Client: The target is a bacterial DUF2778 domain-containing protein.

Target sequence: MYRYHQSTGVFERDGVTLFTGYAGHGAGVNNPSLQQQHNVGPLPQGRYTMLQFVAKATKTGLGTIRLQPDPANQMFGRSAFCIHGDNSAHNRSASTGCIIIGRAPDRQAIWNDPDHDVEVVG

Starting minibinder: SAAAYVYEAVRLYRKGDYKKSYEYFAKAAENGRVDALWSAGLGYANDEKNAGKSDEEKVNYVLSFLSSEQQKKFRDRLLDYIQ

In silico complex, binder last:
């Protein structure tokens, strides 16, 4: 089980920290209280499945992992979340809610793991 | 229920049985979860290899897994989602 912590950006597997990233934009970066806010807060808390890997995505670049939300999640009308890389400026402004893990090889390693379950917590 | 169909659709998708997976996503859509059906196609729609394709062509990819009757039923709903 992968777990992403909204407030810290910590991304872990089975309780072991692997990476630190971010999710959200502006005041919403790593801010769980804004998770309901479209294009601002991090992706909502709940369970997701890493369902698709796009080797090169039009807007998100190399190694984009599509996240399918569990039907039980409260999504607040928000959709289309993924794990992808930062922008070329590396200035922490690439997300409108998706999880940013900065290095493409790290995203490939996440995808190659047969465990595709991700829990997003506060 | 729509949730049960989404769970089965995801299970089948992970096994690579895309035809049966999309059949279950379509059942979820018939029960109010058209968003789940479109979400399954976002990998294709966002792939740079498909950047030159129109919105209709991207929707047609998702529809290609479905029956003719389902294609007619969901075409406009899917086009609305891609907007």
């Amino acid at each position: 089980m992968y777990r992403y912590h909204q407030s810290t950006g910590v991304f872990e597997r089975d309780g072991v920290t692997l990476f630190t990233g971010y999710a959200g934009h502006g005041a919403g970066v790593n801010n769980p209280s804004l998770q309901q806010q479209h294009n601002v807060g991090p992706l909502p808390q709940g369970r997701y499945t890493m369902l698709q890997f796009v080797a090169k995505a039009t807007k998100t670049g190399l190694g984009t992992i599509r996240l399918q939300p569990d039907p039980a999640n409260q999504m607040f009308g928000r959709s289309a979340f993924c794990i992808h890389g930062d922008n070329s400026a590396h200035n922490r402004s690439a997300s409108t809610g998706c999880i940013i893990i900065g290095r493409a090889p790290d995203r490939q390693a996440i995808w190659n793991d047969p465990d595709h379950d991700v829990e997003v917590v506060g | 229920s729509a949730a049960a169909y989404v769970y089965e659709a995801v299970r089948l998708y992970r096994k690579g049985d895309y035809k049966k997976s999309y059949e279950y996503f379509a059942k979820a859509a018939e029960n109010g979860r058209v968003d789940a059906l479109w979400s399954a196609g976002l990998g294709y729609a966002n792939d740079e290899k498909n950047a030159g394709k129109s919105d209709e062509e991207k929707v047609n990819y998702v529809l290609s897994f479905l029956s003719s009757e389902q294609q007619k039923k969901f075409r406009d709903r899917l086009l609305d989602y891609i907007q």

Consultant: All structures and binding changes here are computed predictions, not laboratory measurements.

Client: What happens if the binder takes F to D at position 25 and E to D at position 48?

Consultant: This mutant is predicted to be harmful. Binder E48 forms a salt bridge and a backbone hydrogen bond with target K56, while F25 grazes target L51 and Q68. The mutant cannot be placed reliably. Aspartate may be too short at 48, or too polar at 25.

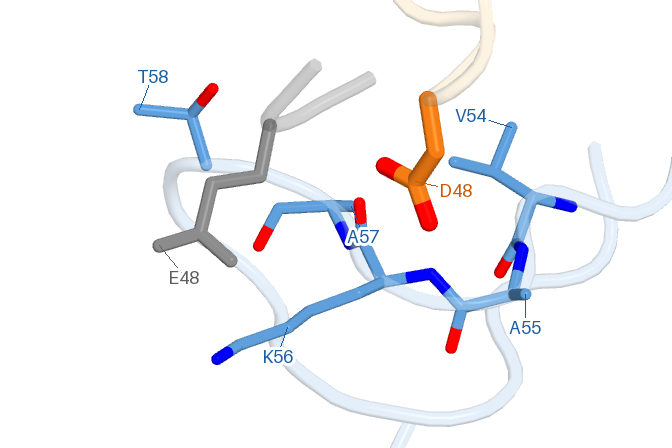
E to D at position 48, overlaid on the earlier pose near target K56 and T58, with the old side chain gray, the new one orange and target residues blue. In every panel, a dashed line is a polar contact in that particular model; some don't hold up in repeat predictions, and the text doesn't count them.

Client: And E to D at position 48 with R to Y at position 33?

Consultant: That is also predicted to be harmful. R33, in a binder loop, only brushes target P71, and the mutant has no dependable binding position. Suspicion falls on the recurring D48, though it never appears alone.

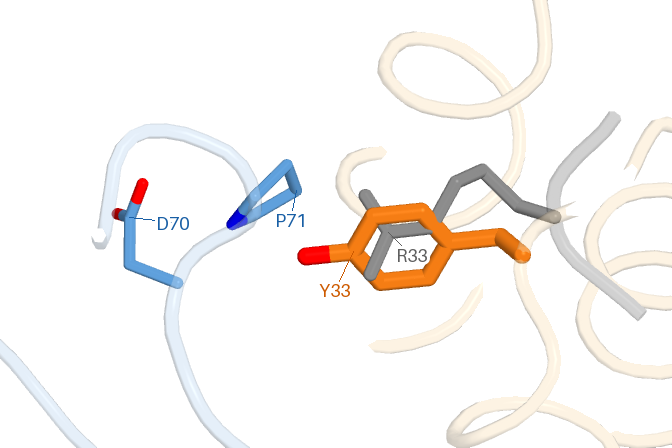
R to Y at position 33, beside target D70 and P71.

Client: How about A to Q at position 3 and A to M at position 36?

Consultant: The pair is predicted to be harmful. Binder A3 rests against target P71, and A36 lightly touches target Q68. Longer side chains may not fit there, but the new complex is too uncertain to tell.

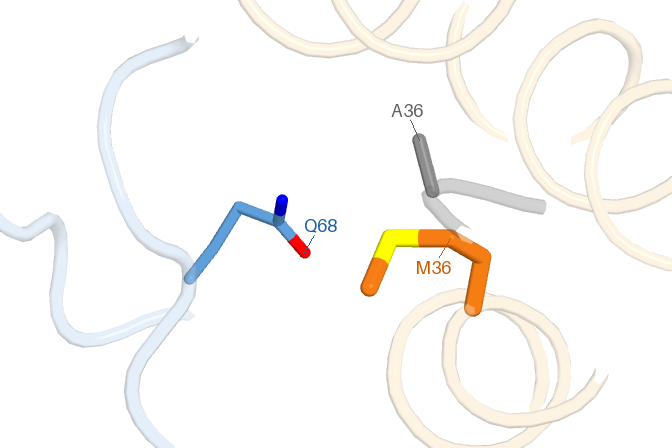
A to M at position 36, near target Q68.

Client: What of R to E at position 14 and D to S at position 47?

Consultant: They are predicted to be harmful, so the starting design stays. Binder R14 hydrogen-bonds to the backbone of target P114 and lies against H116, while binder D47 contacts target V54. The mutant's placement is unresolved. Glutamate cannot donate that hydrogen bond and might repel nearby target D117, though S47 could also contribute.

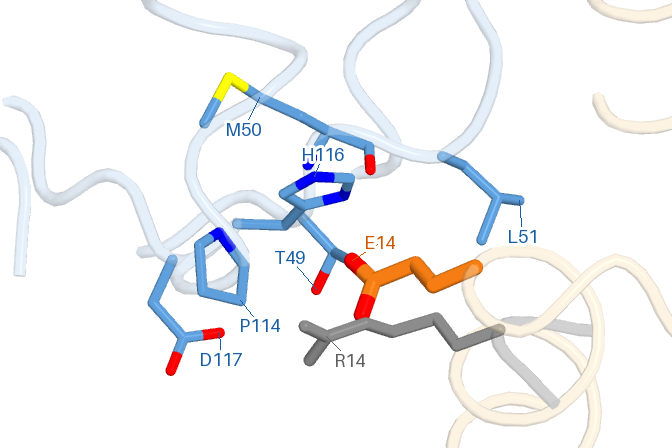
R to E at position 14, overlaid on the earlier pose near target P114, H116 and D117.

Client: Suppose we take Y to R at position 7 and R to M at position 33?

Consultant: This is predicted to be helpful, and both mutations enter the best design so far. In the binder's first helix, R7 keeps tyrosine's packing against target P71, though it loses the contacts with D70 in this model. Binder M33 settles against the proline that arginine only brushed. Nonpolar methionine plausibly suits that ring, but the credit cannot be divided.

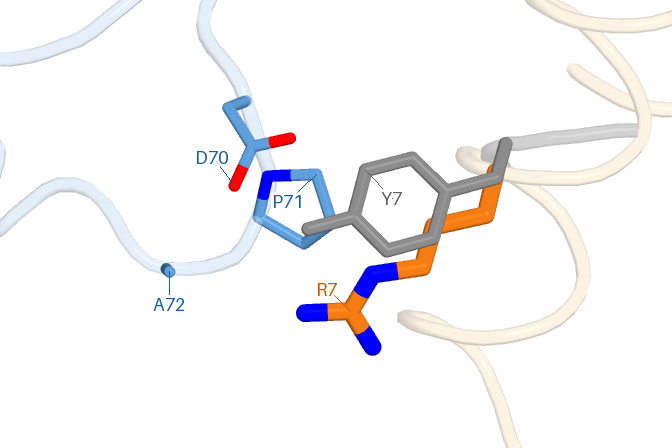
Y to R at position 7, beside target D70, P71 and A72.

Client: From there, what about F to W at position 25 and D to N at position 35?

Consultant: The combination is predicted to be very harmful. In the binder's second helix, F25 now lies against target L51 and Q68, while binder D35 skims target S79. No trustworthy arrangement emerges for the mutant, so crowding by the larger tryptophan is only a guess.

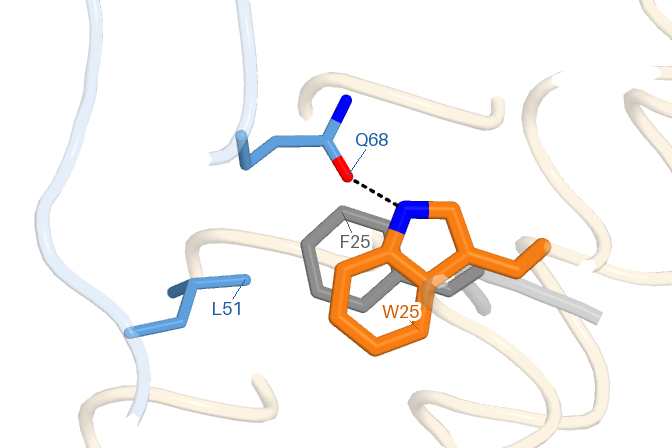
F to W at position 25, near target L51 and Q68.

Client: How do V to L at position 10 and L to F at position 42 fare?

Consultant: They are predicted to be strongly harmful. Binder V10 sits against target T49, and binder L42 against target R66. The mutant's contacts cannot be read with confidence. Both replacements remain hydrophobic, which suggests a problem of size or shape.

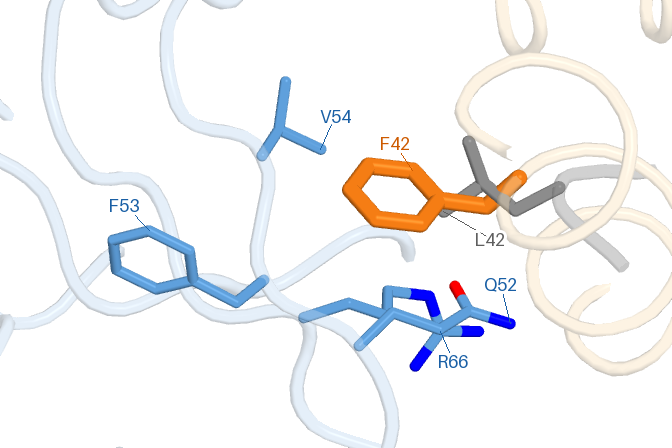
L to F at position 42, near target Q52, V54 and R66.

Client: What about A to F at position 3 and R to F at position 7?

Consultant: This mutant, too, is predicted to be very harmful. Both original residues touch target P71, and the altered binder finds no convincing fit. Aromatic rings often stack well on proline, but together these may overfill the space.

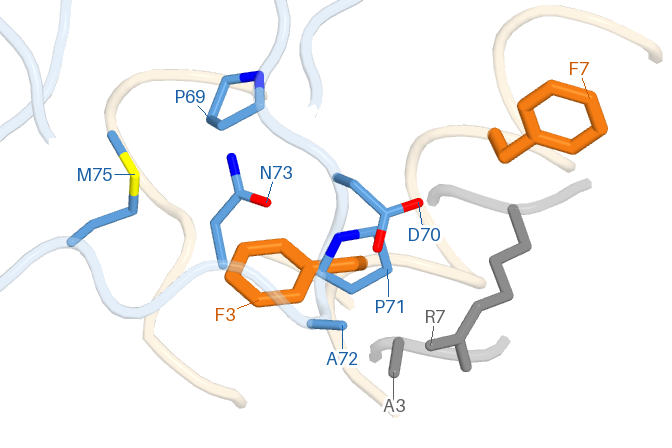
A to F at position 3 and R to F at position 7, overlaid on the earlier pose around target D70, P71 and A72.

Client: And V to F at position 10 with Y to L at position 22?

Consultant: The effect is predicted to be severely harmful. Binder V10 contacts target T49, whereas Y22 hardly reaches target Q52. With no reliable mutant complex the cause is open, although another setback on enlarging position 10 hints at limited room.

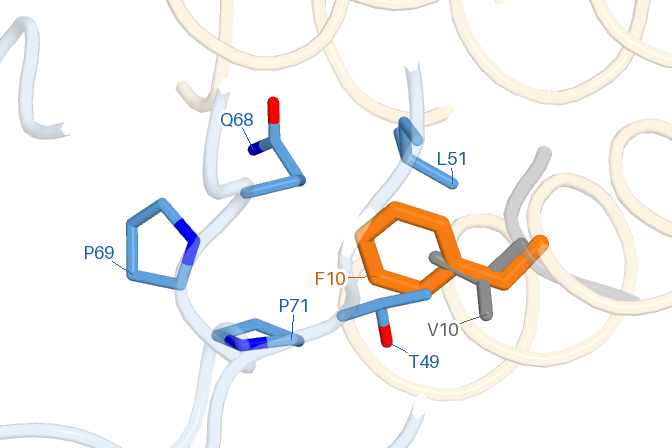
V to F at position 10, near target T49, L51 and Q68.

Client: What do S to G at position 39 and G to A at position 43 do?

Consultant: Together they are predicted to be helpful, and both carry forward. In the binder's third helix, G39 hydrogen-bonds to target Q68 through its backbone, replacing serine's bond. G43 grazes target Q52, while A43 makes no lasting contact. Nearby, binder D35 gains a backbone hydrogen bond to target Q68, L42 packs against target L51, and N46 hydrogen-bonds to target Q52. Perhaps glycine lets the helix sit closer while alanine steadies it.

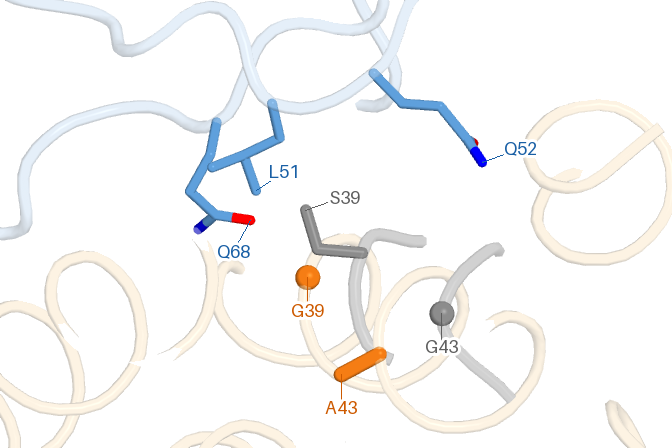
S to G at position 39 and G to A at position 43, near target L51, Q52 and Q68.

Client: How about D to E at position 35 and R to Q at position 77?

Consultant: These are predicted to be harmful. Binder E35 loses aspartate's contacts with target Q68 and P69. In the fifth helix, R77 hydrogen-bonds to target S79 and leans on A80, but the shorter Q77 scarcely reaches either. Binder W38 gains a hydrogen bond to target S79, apparently too little compensation, and R14 loses its bond to target P114.

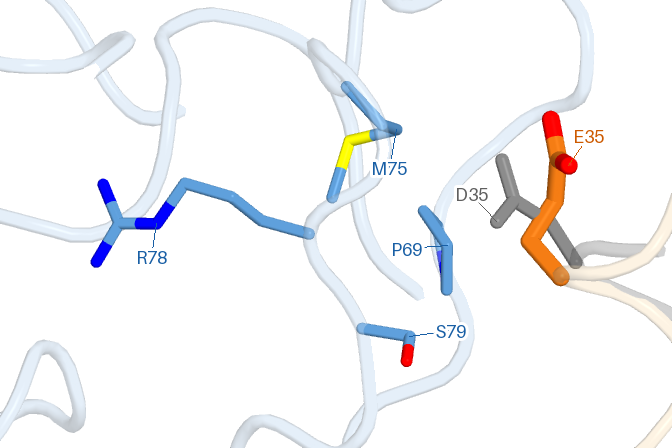
D to E at position 35, near target P69, R78 and S79.

Client: What about E to K at position 30 and W to F at position 38?

Consultant: This mutant is predicted to be helpful and becomes the best design so far. Neither residue at 30 holds a target contact, and F38 covers target S79 and A80 as tryptophan does. Binder D35 trades target Q68 and P69 for S79, and G39 loses its bond to target Q68. These contacts do not explain the gain.

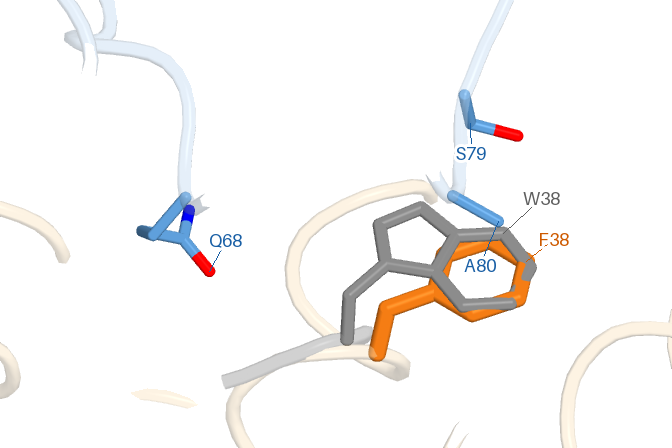
W to F at position 38, near target Q68, S79 and A80.

Client: Then F to Y at position 38 with G to A at position 39?

Consultant: That pairing is predicted to be harmful. Binder Y38 still covers target S79 and A80, and A39 grazes target L51 as well as the Q68 that glycine brushes. Such similar contacts reveal no clear cause, though the added hydroxyl or methyl may fit poorly.

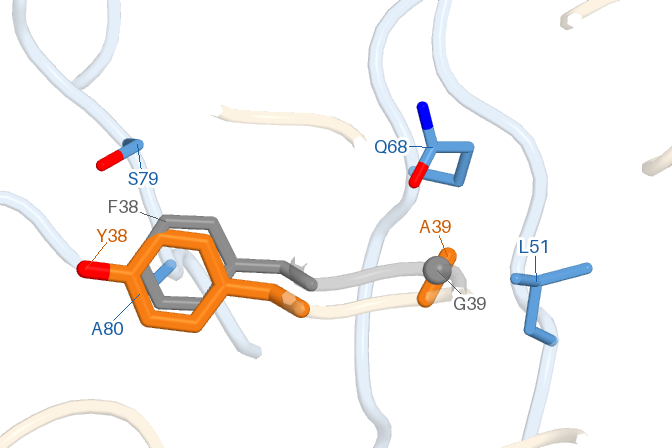
F to Y at position 38 and G to A at position 39, near target L51, Q68, S79 and A80.

Client: And V to Y at position 10 with N to L at position 46?

Consultant: Those are predicted to be highly harmful. Binder V10 meets target T49, and N46 hydrogen-bonds to target Q52. Where the mutant sits is uncertain, but leucine's side chain cannot make that bond, and tyrosine again enlarges position 10. Either could be responsible.

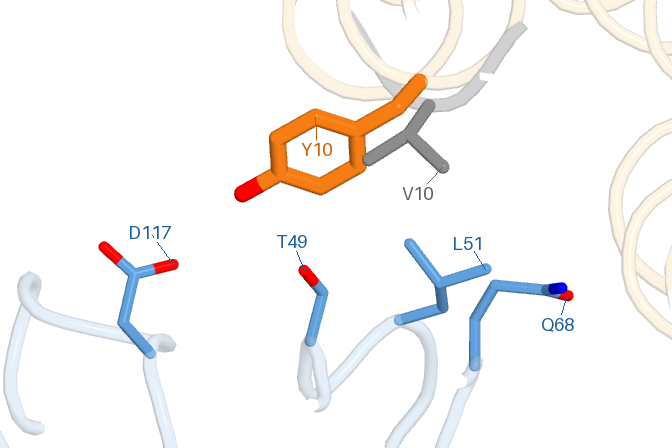
V to Y at position 10, near target T49, L51 and D117.

Client: What if F to Y at position 38 comes with R to M at position 77?

Consultant: The result is predicted to be very harmful. Binder M77 loses arginine's hydrogen bond to target S79. Binder Y38 keeps its packing and bonds to that serine instead, while D35 shifts from target S79 to Q68 and P69. As with Q77, a bond from position 38 seems a poor substitute for the arginine, although tyrosine may carry its own cost.

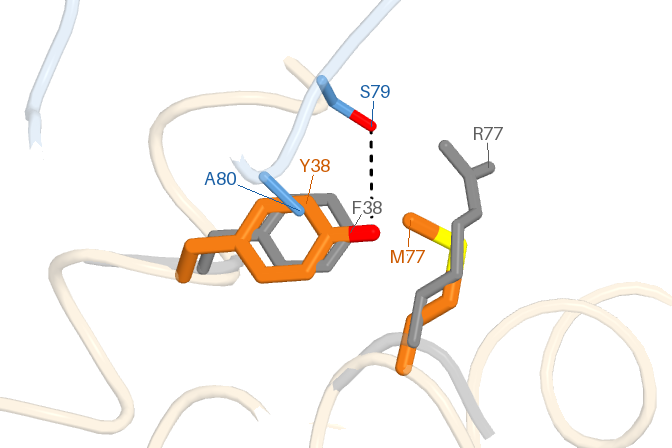
F to Y at position 38 and R to M at position 77, beside target S79 and A80.

Client: How about R to I at position 7 and F to W at position 25?

Consultant: They are predicted to be strongly harmful. In the best design so far, R7 forms a salt bridge with target D70 and packs against P71, whereas I7 merely brushes the proline. Binder W25 keeps target Q68 and adds L51, and D35 gains a hydrogen bond to target S79, but V10 leaves target T49. Lost charge, added bulk or both may be to blame.

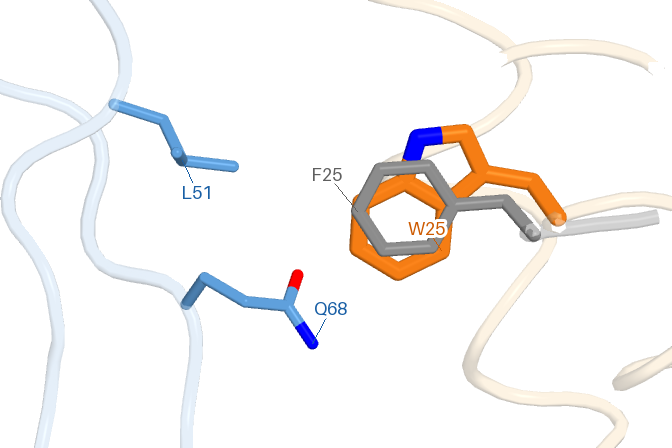
F to W at position 25, beside target L51 and Q68.

Client: What of R to W at position 14 and F to W at position 38?

Consultant: This mutant is predicted to be very harmful. Binder W14 spreads over target T49, L51, W111 and H116, but gives up arginine's salt bridge with target D117. Binder W38 still covers target S79 and A80, binder D35 and G39 regain their earlier contacts, and Q83 loses its backbone bond to target T58. Extra packing seems not to replace the charge pair, though restoring W38 may also hurt.

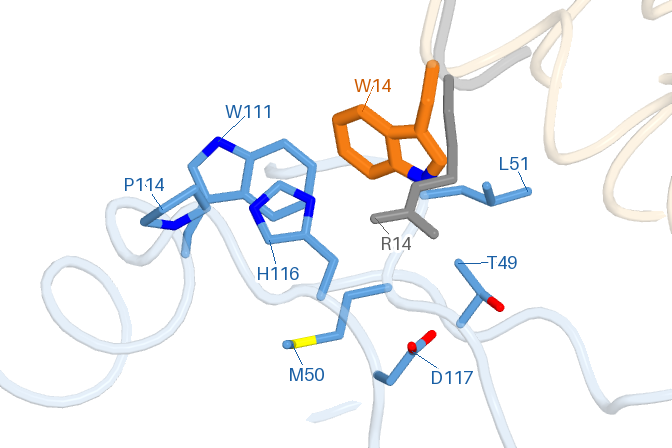
R to W at position 14, among target T49, L51, W111, H116 and D117.

Client: Which design is best overall?

Consultant: The one combining Y to R at position 7, E to K at position 30, R to M at position 33, W to F at position 38, S to G at position 39 and G to A at position 43. Its predicted binding is far better than the starting design's, and its interface is confidently modelled.

Final sequence: SAAAYVREAVRLYRKGDYKKSYEYFAKAAKNGMVDALFGAGLAYANDEKNAGKSDEEKVNYVLSFLSSEQQKKFRDRLLDYIQ

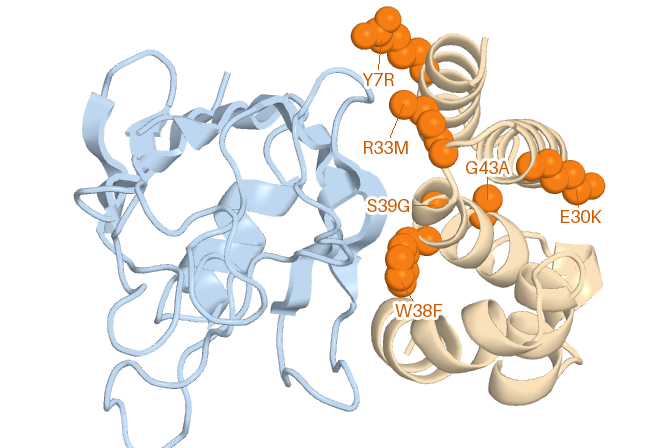
The final complex, with the target pale blue, the binder pale orange and side chains that differ from the start as orange spheres.

Client: So what does this target want from a binder?

Consultant: The predictions favor close packing supported by specific polar contacts. Binder arginines at 7 and 14 pair with the acidic target residues D70 and D117. Nonpolar binder A3, V6 and M33 gather around target P71, and compact V10 fits against target T49. Binder F25 meets target Q68, F38 covers target S79 and A80, and L42 lies against target L51, Q52 and R66.

Hydrogen-bonding side chains suit binder Y13 and N46, facing target Q52, and R77, facing target S79. The binder's D80, Y81 and Q83 add packing and backbone bonds around target T58, K59, R66 and L67, although no mutant tests them.

The predictions also favor glycine at 39 together with alanine at 43. They disfavor larger residues at 3 and 10, tryptophan at 25, tyrosine at 38, and the tested replacements of arginine at 7, 14 and 77. Every mutant pairs two mutations, so each of these preferences remains an inference.